The target is the head-tail joining protein from Microcystis, or possibly one domain of it.

Target sequence: MLNENLDTFLDLDHFAVTATLGNVAVKVIFDDTFAAFELGAEGRSITAFGKSSDLINVSHGDGIEVNGIDYVVVGVQPQGDGAFTLLILKQQ

Starting nanobody, numbered sequentially along the chain: QVQLVESGGGLVQTGDSLRLSCAASGRTSSINIMGWFRQAPGKERELVAAIQWSRGSTYYADFAKGRFTISRDNAKNMLYLRMSSLKPEDTAVYYCAARVLLYTGDTSERKIYWGQGTQVTVSS

Predicted complex (target, then binder):
């Protein structure tokens, strides 16, 4: 109950940018950096992290525009708590 | 999997400046946000400032705006907090925190790692 202040990194209003899915604007935390996969492999990952309710209809192959650049969704990875979803993106 | 070690705390006088450092080690490539929290005696831990690791975007709590500056050095895995115009109410233990995202084949998880904290005491 009292841990909500300690997890304030999840407040999308702090870091979110507006992304466009089709004609729909959603707020996401956008990252363009290296990431490690669970098995220890490394690769560059471009990600968009947002509320699952905003991303409920997103599928592999969908287009998303962030900061004027078009990306394709190549992964849709809900968090274990069900509130947030991580999108793995690739630049077209 | 991520270890965080803070340094730079100490006893200073009102009006002084102080720079806190946080060294991150371990599997740091998964860090997406880092930040500074503080906890004064009898109070809840509160966010001071945070920075998006890859893009450098920053956030500041209202009490920190104009006085504190968060910055990072990605190559060295270092996080900094420059504090100026310090006041007695800034007295607290300051904690470095890192939020990581962990991927699997079809799910992801998030985790927050904490340092042990460094004491900042501002005398009047």
């Amino acid at each position: 109950m009292l841990n909500e202040n300690l997890d304030t990194f999840l407040d999308l209003d702090h870091f979110a940018v507006t992304a466009t899915l089709g004609n729909v604007a959603v707020k996401v935390i956008f990252d363009d950096t290296f990431a490690a996969f669970e098995l220890g492999a490394e690769g560059r990952s471009i990600t968009a992290f947002g509320k699952s309710s905003d991303l409920i209809n997103v599928s592999h192959g969908d287009g998303i525009e962030v900061n004027g650049i078009d990306y394709v969704v190549v992964g849709v990875q809900p968090q274990g708590d069900g509130a947030f979803t991580l999108l793995i993106l690739k630049q077209q | 999997q991520v270890q965080l070690v803070e340094s730079g705390g100490g006893l200073v006088q009102t009006g002084d400046s102080l720079r806190l450092s946080c060294a991150a080690s371990g599997r740091t490539s998964s860090i997406n946000i880092m930040g500074w929290f503080r906890q004064a005696p009898g109070k809840e831990r509160e966010l001071v400032a945070a920075i998006q690791w890859s893009r450098g975007s920053t956030y500041y709590a209202d009490f920190a705006k104009g006085r504190f500056t968060i910055s990072r050095d990605n190559a060295k895995n270092m996080l900094y907090l420059r504090m100026s115009s310090l006041k007695p109410e800034d007295t607290a233990v300051y904690y470095c925190a890192a939020r990581v995202l962990l991927y699997t084949g079809d799910t992801s998880e998030r985790k927050i790692y904490w340092g042990q904290g460094t004491q900042v005491t501002v005398s009047s």

All structures and outcomes here are computed, and none has been measured.

The first design gives the nanobody methionine in place of Arg27 and glutamine in place of Ser108. Predicted binding deteriorates. Arg27 only grazes the target, but Ser108, in CDR3, hydrogen-bonds along the target's Gln77 to Gln79 and rests against Leu86. Glutamine may be too long there, though the variant has no reliable pose to check. The starting sequence remains the working design.

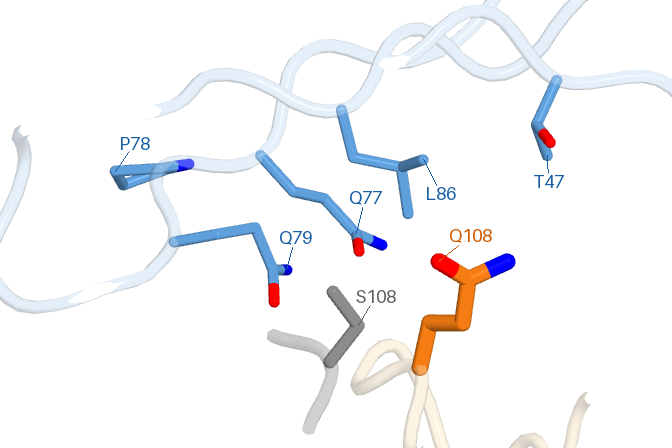
Glutamine in place of Ser108 near target Gln77, Gln79 and Leu86, with the old side chain gray, the new orange and target residues blue. These views use one predicted model apiece and draw its polar contacts as dashes; only those that persist from model to model count as bonds in the text.

With valine in place of Ile33 and lysine in place of Arg99, the next design should come out far behind. Ile33, in CDR1, lies against target Phe15, and Arg99, in CDR3, against target Leu10 and Phe49. The variant cannot be placed confidently, but both side chains shrink, perhaps leaving these hydrophobic residues less well covered.

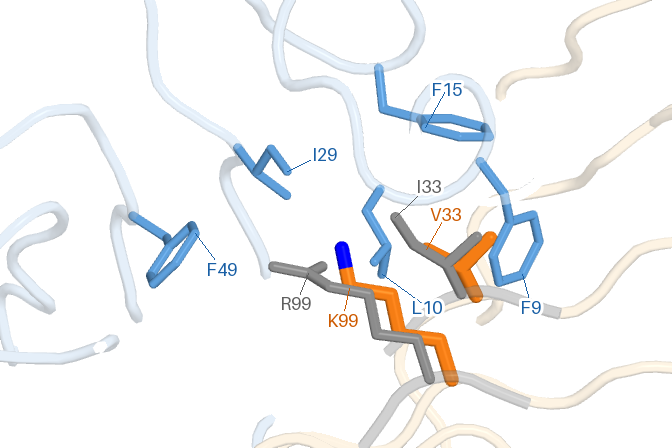
Valine in place of Ile33 and lysine in place of Arg99, with target Phe9, Leu10, Phe15 and Phe49.

The predicted effect of leucine in place of Ile51 and arginine in place of Asp106 is a large reduction in binding. Ile51 only brushes target Phe15, and Asp106 the target's Val76 to Pro78. These faint contacts do not explain the loss, and no dependable pose emerges.

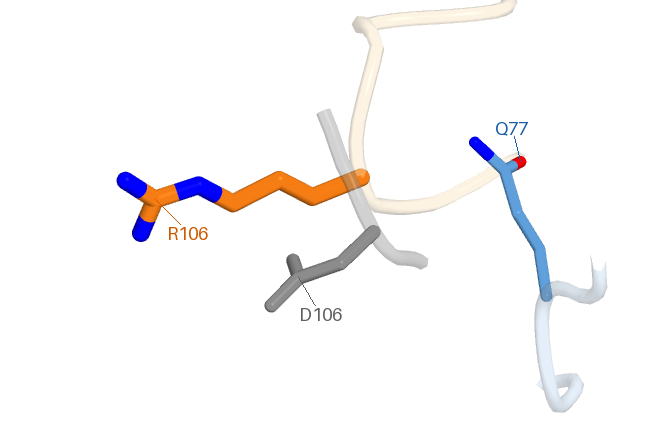
Arginine in place of Asp106 near target Gln77.

With phenylalanine in place of Ser57 and leucine in place of Ala97, expected affinity is much lower. Ser57, in CDR2, just reaches target Phe15, while Ala97, at the base of CDR3, has no lasting contact. Added bulk could crowd either site, but the pose is too uncertain to tell.

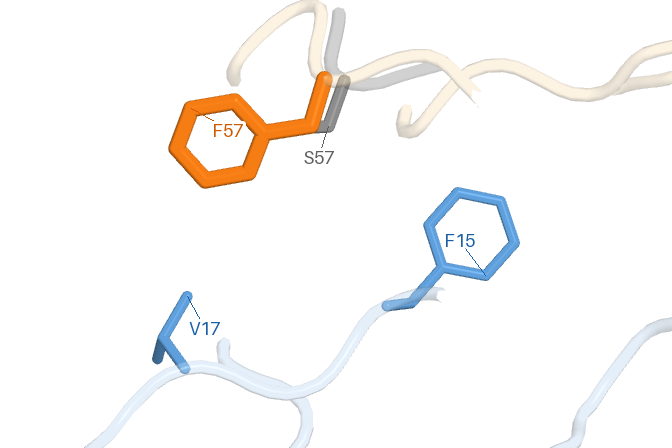
Phenylalanine in place of Ser57 near target Phe15 and Val17.

Tyrosine in place of Arg99, together with asparagine in place of Lys111, improves predicted binding. The nanobody shifts, and Tyr99 meets target Leu6, Phe9 and Phe49, a hydrophobic group that plausibly suits a ring better than a charge. Whereas Lys111 had no stable partner, Asn111 hydrogen-bonds to target Gln79 and the backbone of Gly80. Ser108 loses its bonds to the target backbone, while the backbones of nanobody Leu102 and Tyr103 gain bonds to target Gln79 and Gln77. Either replacement could be responsible, and both enter the working design.

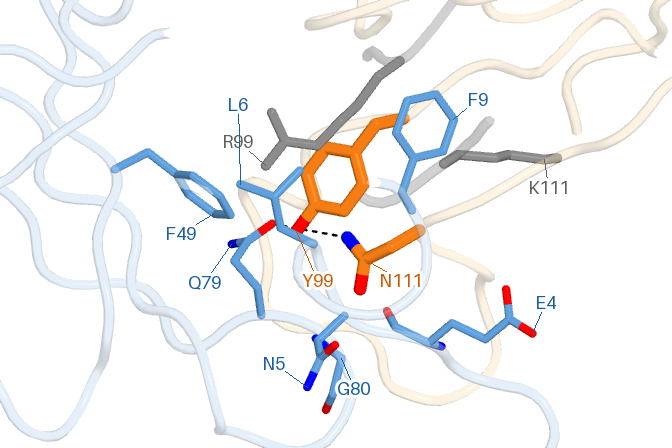
Tyrosine in place of Arg99 and asparagine in place of Lys111, with target Leu6, Phe9, Phe49, Gln79 and Gly80.

Given glycine in place of Tyr99 and lysine in place of Asn111, binding probably deteriorates sharply. The ring and the hydrogen-bonding amide are removed together, and the model finds no convincing pose.

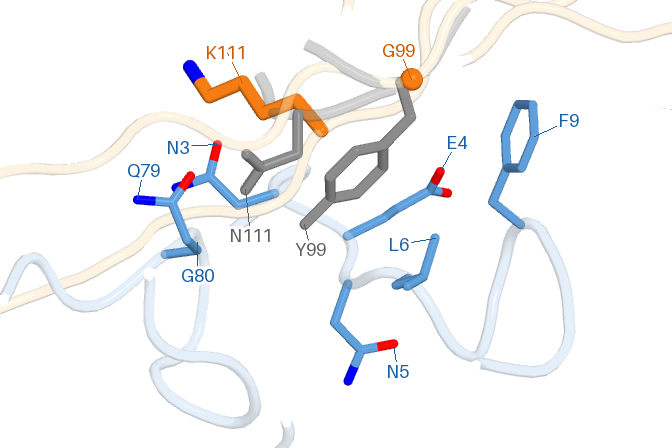
Glycine in place of Tyr99 and lysine in place of Asn111, laid onto the earlier pose, near target Leu6, Phe9, Gln79 and Gly80.

A design with phenylalanine in place of Ile31 and lysine in place of Tyr103 should fall behind the working design. Position 31, in CDR1, loses only a glancing contact with target Phe34. Tyr103 lies on target Leu86 and Ile88, whereas lysine leaves them and merely skims Gln77. A charged, flexible chain is probably a poor cover for this nonpolar patch.

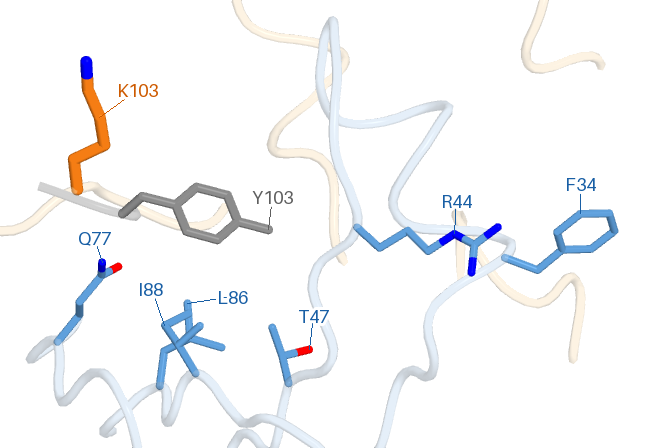
Lysine in place of Tyr103, with target Gln77, Leu86 and Ile88.

The computed effect of valine in place of Ser57 and tyrosine in place of Ala97 is a reduction in binding. Valine keeps the contact that serine now makes with target Phe15. Tyr97, like alanine, touches target Phe9 and adds a hydrogen bond to its backbone, but nanobody Tyr99 trades Phe9 for Leu10. The new ring may be displacing its neighbor.

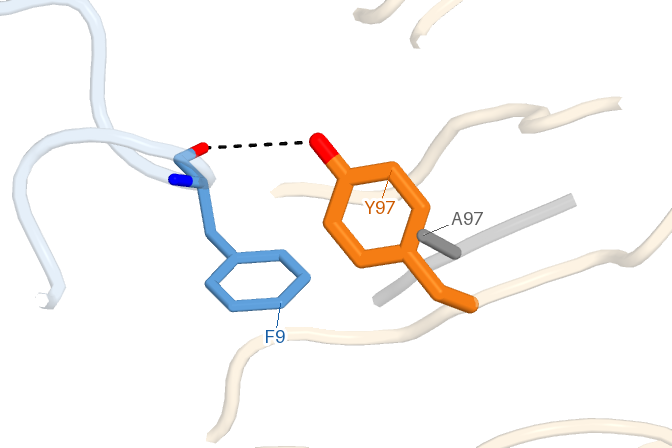
Tyrosine in place of Ala97 beside target Phe9.

With alanine in place of Ser54 and isoleucine in place of Leu101, predicted affinity is far lower. Ser54, in CDR2, hydrogen-bonds to target Asp31 and touches Phe34, and alanine does neither. Ile101 retains leucine's contacts with target Phe49 and Leu86. The missing hydroxyl is the more visible cause, although isoleucine's different branching may also matter.

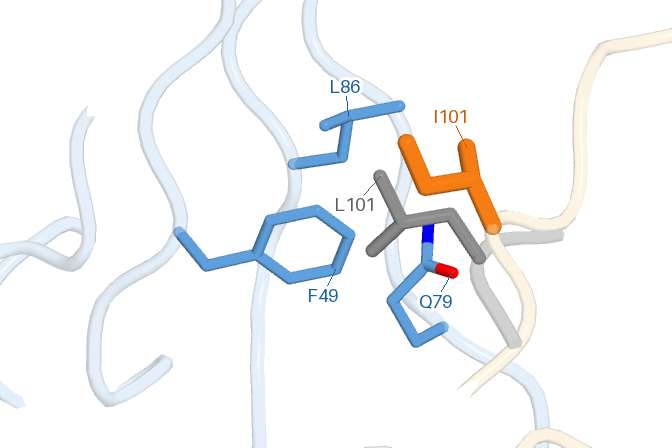
Isoleucine in place of Leu101, with target Phe49 and Leu86.

Isoleucine in place of Ser54, combined with glycine in place of Tyr99, severely impairs modelled binding. No trustworthy pose results. Isoleucine's side chain cannot hydrogen-bond to target Asp31, and glycine offers nothing to target Leu6, Phe9 and Phe49, so either could account for the loss.

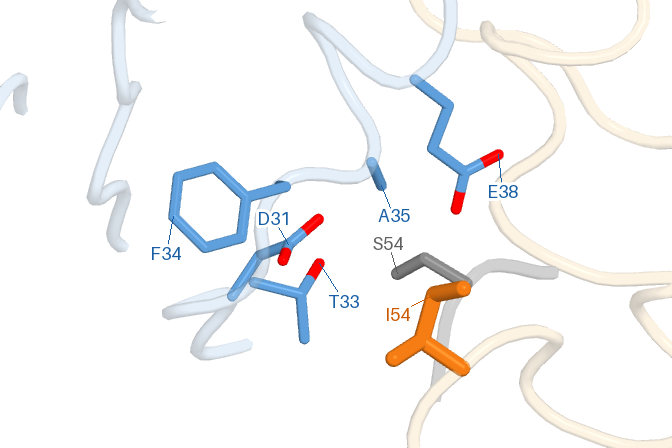
Isoleucine in place of Ser54 near target Asp31, Thr33 and Phe34.

For the design with isoleucine in place of Ala98 and lysine in place of Asn111, binding probably weakens greatly. Position 98 loses its light touch on target Phe9, and lysine makes none of asparagine's bonds to target Gln79 and Gly80. The pose moves, taking Tyr99 off target Leu6 and Phe49 and bringing framework Glu44 near the like charge of target Glu4. Tyr99 evidently cannot hold the arrangement against this pair of replacements.

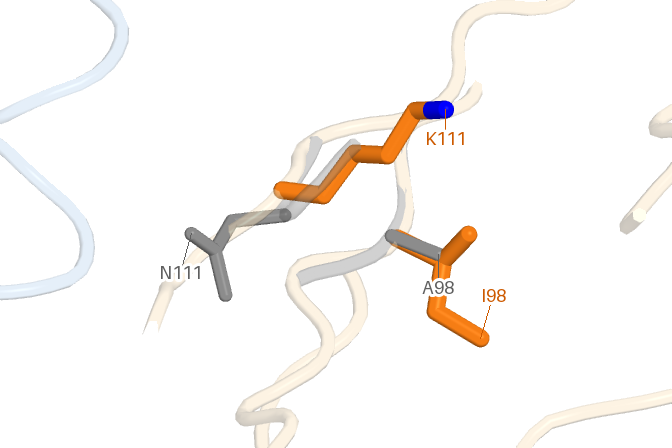
Isoleucine in place of Ala98 and lysine in place of Asn111, with the old binder laid onto the new pose and no target residue close enough to draw.

With asparagine in place of Ser54 and in place of Arg110, the design should come out about level. Asn54 preserves the hydrogen bond to target Asp31 and leans on Thr33 instead of Phe34. Set beside alanine and isoleucine, this suggests that a small hydrogen-bond donor suits the position. Arg110 has no persistent contact in this pose, and asparagine only skirts the target's N-terminus. Neither replacement is kept.

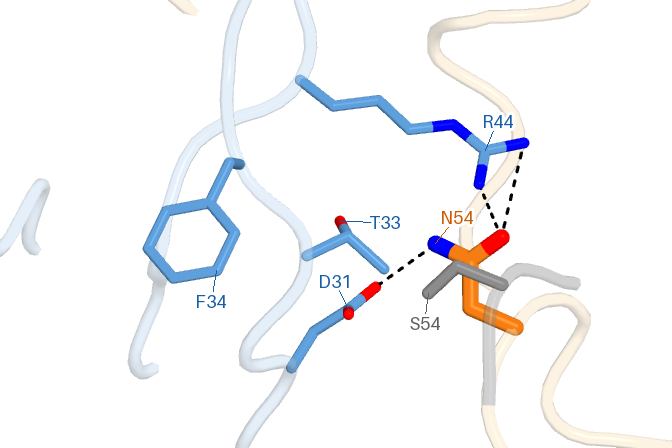
Asparagine in place of Ser54, with target Asp31, Thr33 and Phe34.

The expected effect of arginine in place of Tyr59 and asparagine in place of Tyr103 is a large loss of binding. Arg59, in CDR2, keeps tyrosine's contacts with target His14 and Phe15, adding a hydrogen bond to His14 and a salt bridge to Asp11. Asn103, however, abandons target Leu86 and Ile88. As with lysine, uncovering that patch seems costly, and the new polar contacts do not rescue the design.

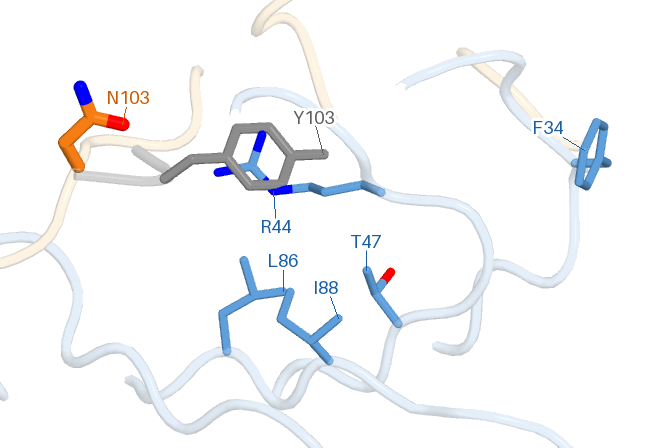
Asparagine in place of Tyr103, with target Phe34, Leu86 and Ile88.

With arginine in place of Ser57 and glutamate in place of Ala98, computed affinity is much lower. Arg57 stays on target Phe15 and gains a bond to its backbone, while Glu98, like alanine, hardly reaches target Phe9. The pose shifts, and nanobody Leu101 and Tyr103 both leave target Leu86. Since isoleucine at 98 also accompanied a shift, a larger residue there may distort CDR3.

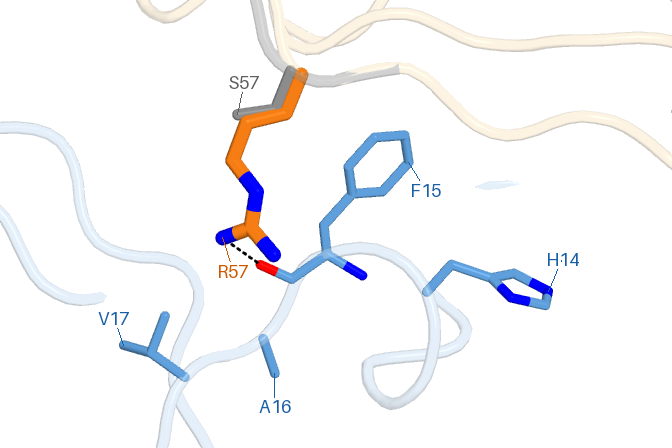
Arginine in place of Ser57 near target His14 and Phe15.

Methionine in place of Leu102, with glycine in place of Asn111, strongly impairs predicted binding. Met102 keeps the backbone hydrogen bond to target Gln79. Glycine forfeits asparagine's bonds to target Gln79 and Gly80, and nanobody Leu101 slips off target Leu86. This points to position 111, without clearing the methionine.

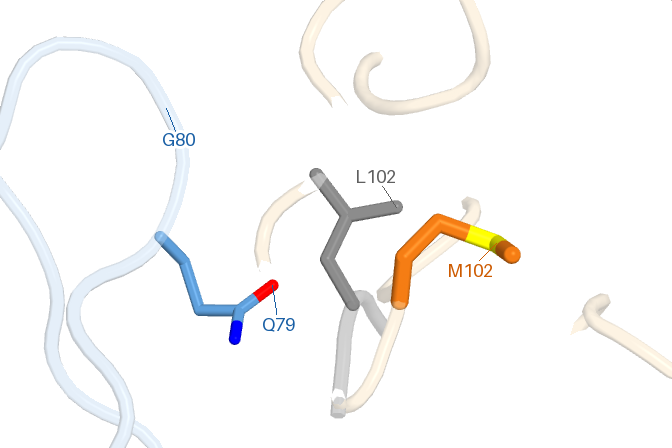
Methionine in place of Leu102 near target Gln79 and Gly80.

Given glycine in place of Ala97 and phenylalanine in place of Tyr103, binding probably improves. Gly97 draws back from target Phe9. Phe103 loses the backbone bond to target Gln77, but stays on Leu86 and Ile88 and adds Phe34. A nonpolar ring plausibly suits this patch, and glycine may leave more room than leucine or tyrosine did at 97. Their contributions cannot be separated, and both join the working design.

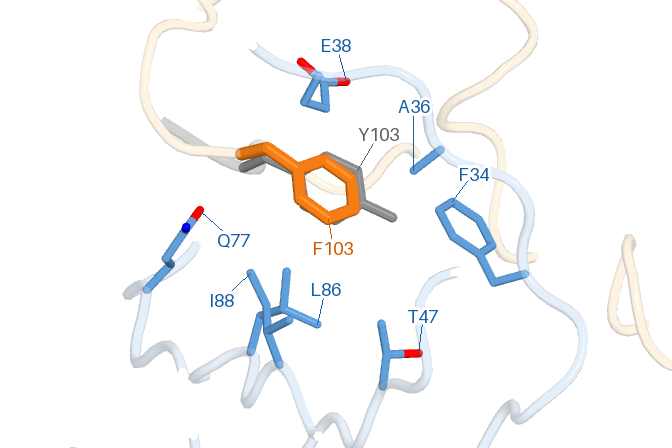
Phenylalanine in place of Tyr103, with target Phe34, Leu86 and Ile88.

A design with isoleucine in place of Ala50 and threonine in place of Tyr59 should finish far behind the new working design. Ile50, in CDR2, extends alanine's contact with target Phe15 to Phe9 and Leu12. Thr59 still touches target His14 and Phe15, but hydrogen-bonds to the Asp13 backbone instead of His14. The contacts give no clear reason for the drop.

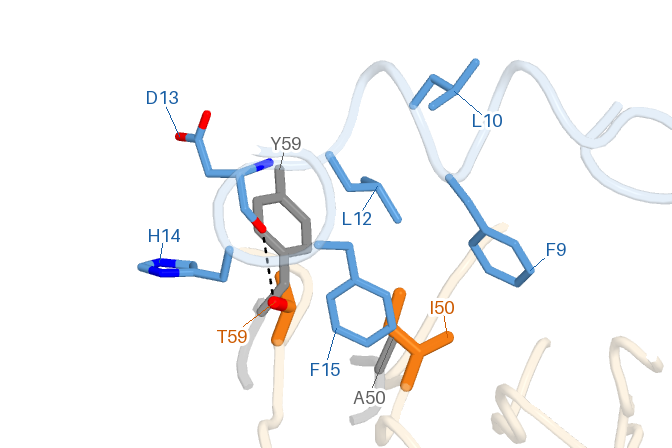
Isoleucine in place of Ala50 and threonine in place of Tyr59, with target Phe9, Leu12, Asp13, His14 and Phe15.

The predicted effect of serine in place of Gln52 and glycine in place of Asn111 is a steep reduction in binding. Gln52, in CDR2, rests on target Phe15 and hydrogen-bonds to the Phe30 backbone, a span serine may be too short to cover. Glycine again removes the amide that bonds to target Gln79 and Gly80. The variant's pose is unresolved.

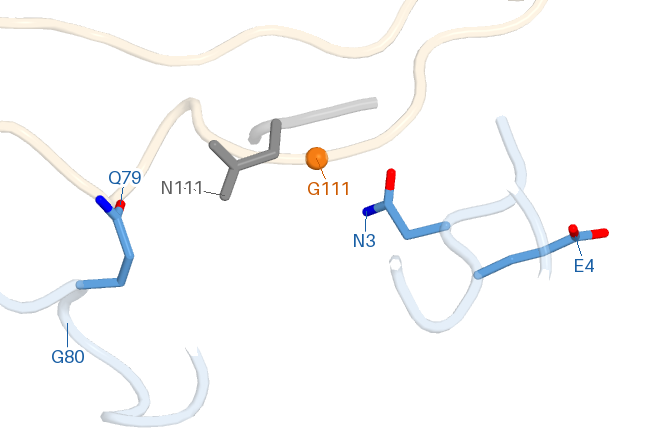
Glycine in place of Asn111 near target Gln79 and Gly80.

With tryptophan in place of Leu101 and glutamine in place of Glu109, expected affinity is lower. Tryptophan meets the same target residues as leucine, namely Phe34, Phe49 and Leu86, and neither residue at 109 engages the target. The contacts leave the decline unexplained, though the result with isoleucine also hints that shape matters at 101.

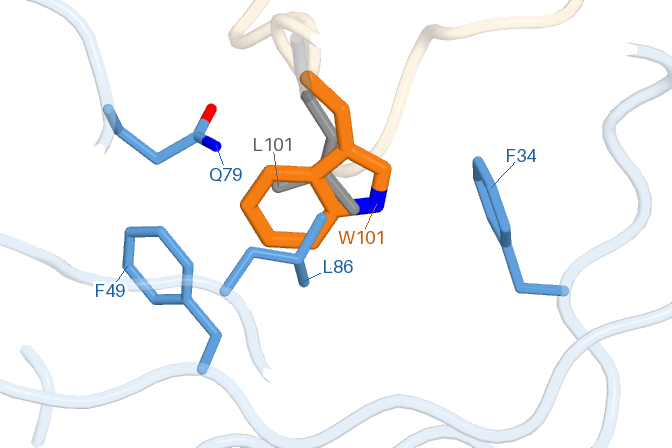
Tryptophan in place of Leu101, with target Phe34, Phe49 and Leu86.

The best design overall therefore carries Gly97, Tyr99, Phe103 and Asn111, all in CDR3. It is predicted to bind far better than the starting nanobody, with moderate confidence in the modelled interface.

Final sequence: QVQLVESGGGLVQTGDSLRLSCAASGRTSSINIMGWFRQAPGKERELVAAIQWSRGSTYYADFAKGRFTISRDNAKNMLYLRMSSLKPEDTAVYYCGAYVLLFTGDTSERNIYWGQGTQVTVSS

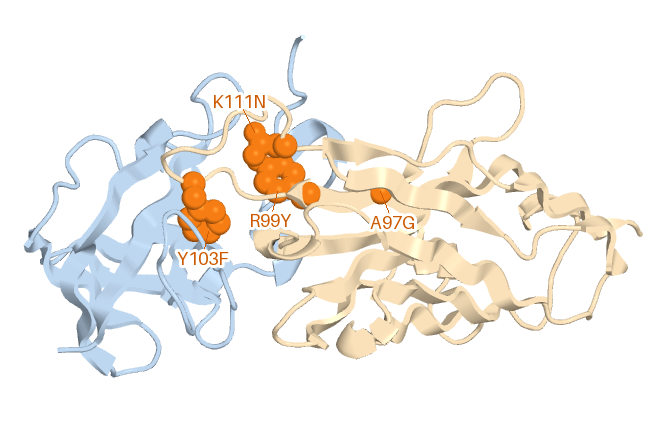
The final complex, with the target pale blue, the nanobody pale orange and side chains that differ from the start as orange spheres.

For this target, the predictions favor a binder that covers the hydrophobic patches and hydrogen-bonds around them, with the caution that every replacement was tested in a pair. In CDR3, they favor tyrosine at 99 against target Leu6, Phe9 and Phe49, and leucine at 101 and phenylalanine at 103 over target Phe34, Phe49, Leu86 and Ile88. Asparagine at 111 supplies bonds to target Gln79 and Gly80. Nanobody Ile33, Ala50, Gln52, Ser57 and Tyr59 surround target Phe15 and are best retained, as is a small polar residue at 54, near target Asp31 and Thr33. The predictions disfavor bulk at 57, 97 and 98, glycine or lysine at 99 or 111, and lysine or asparagine at 103. They also suggest that an extra hydrogen bond or salt bridge is a poor trade for lost hydrophobic packing.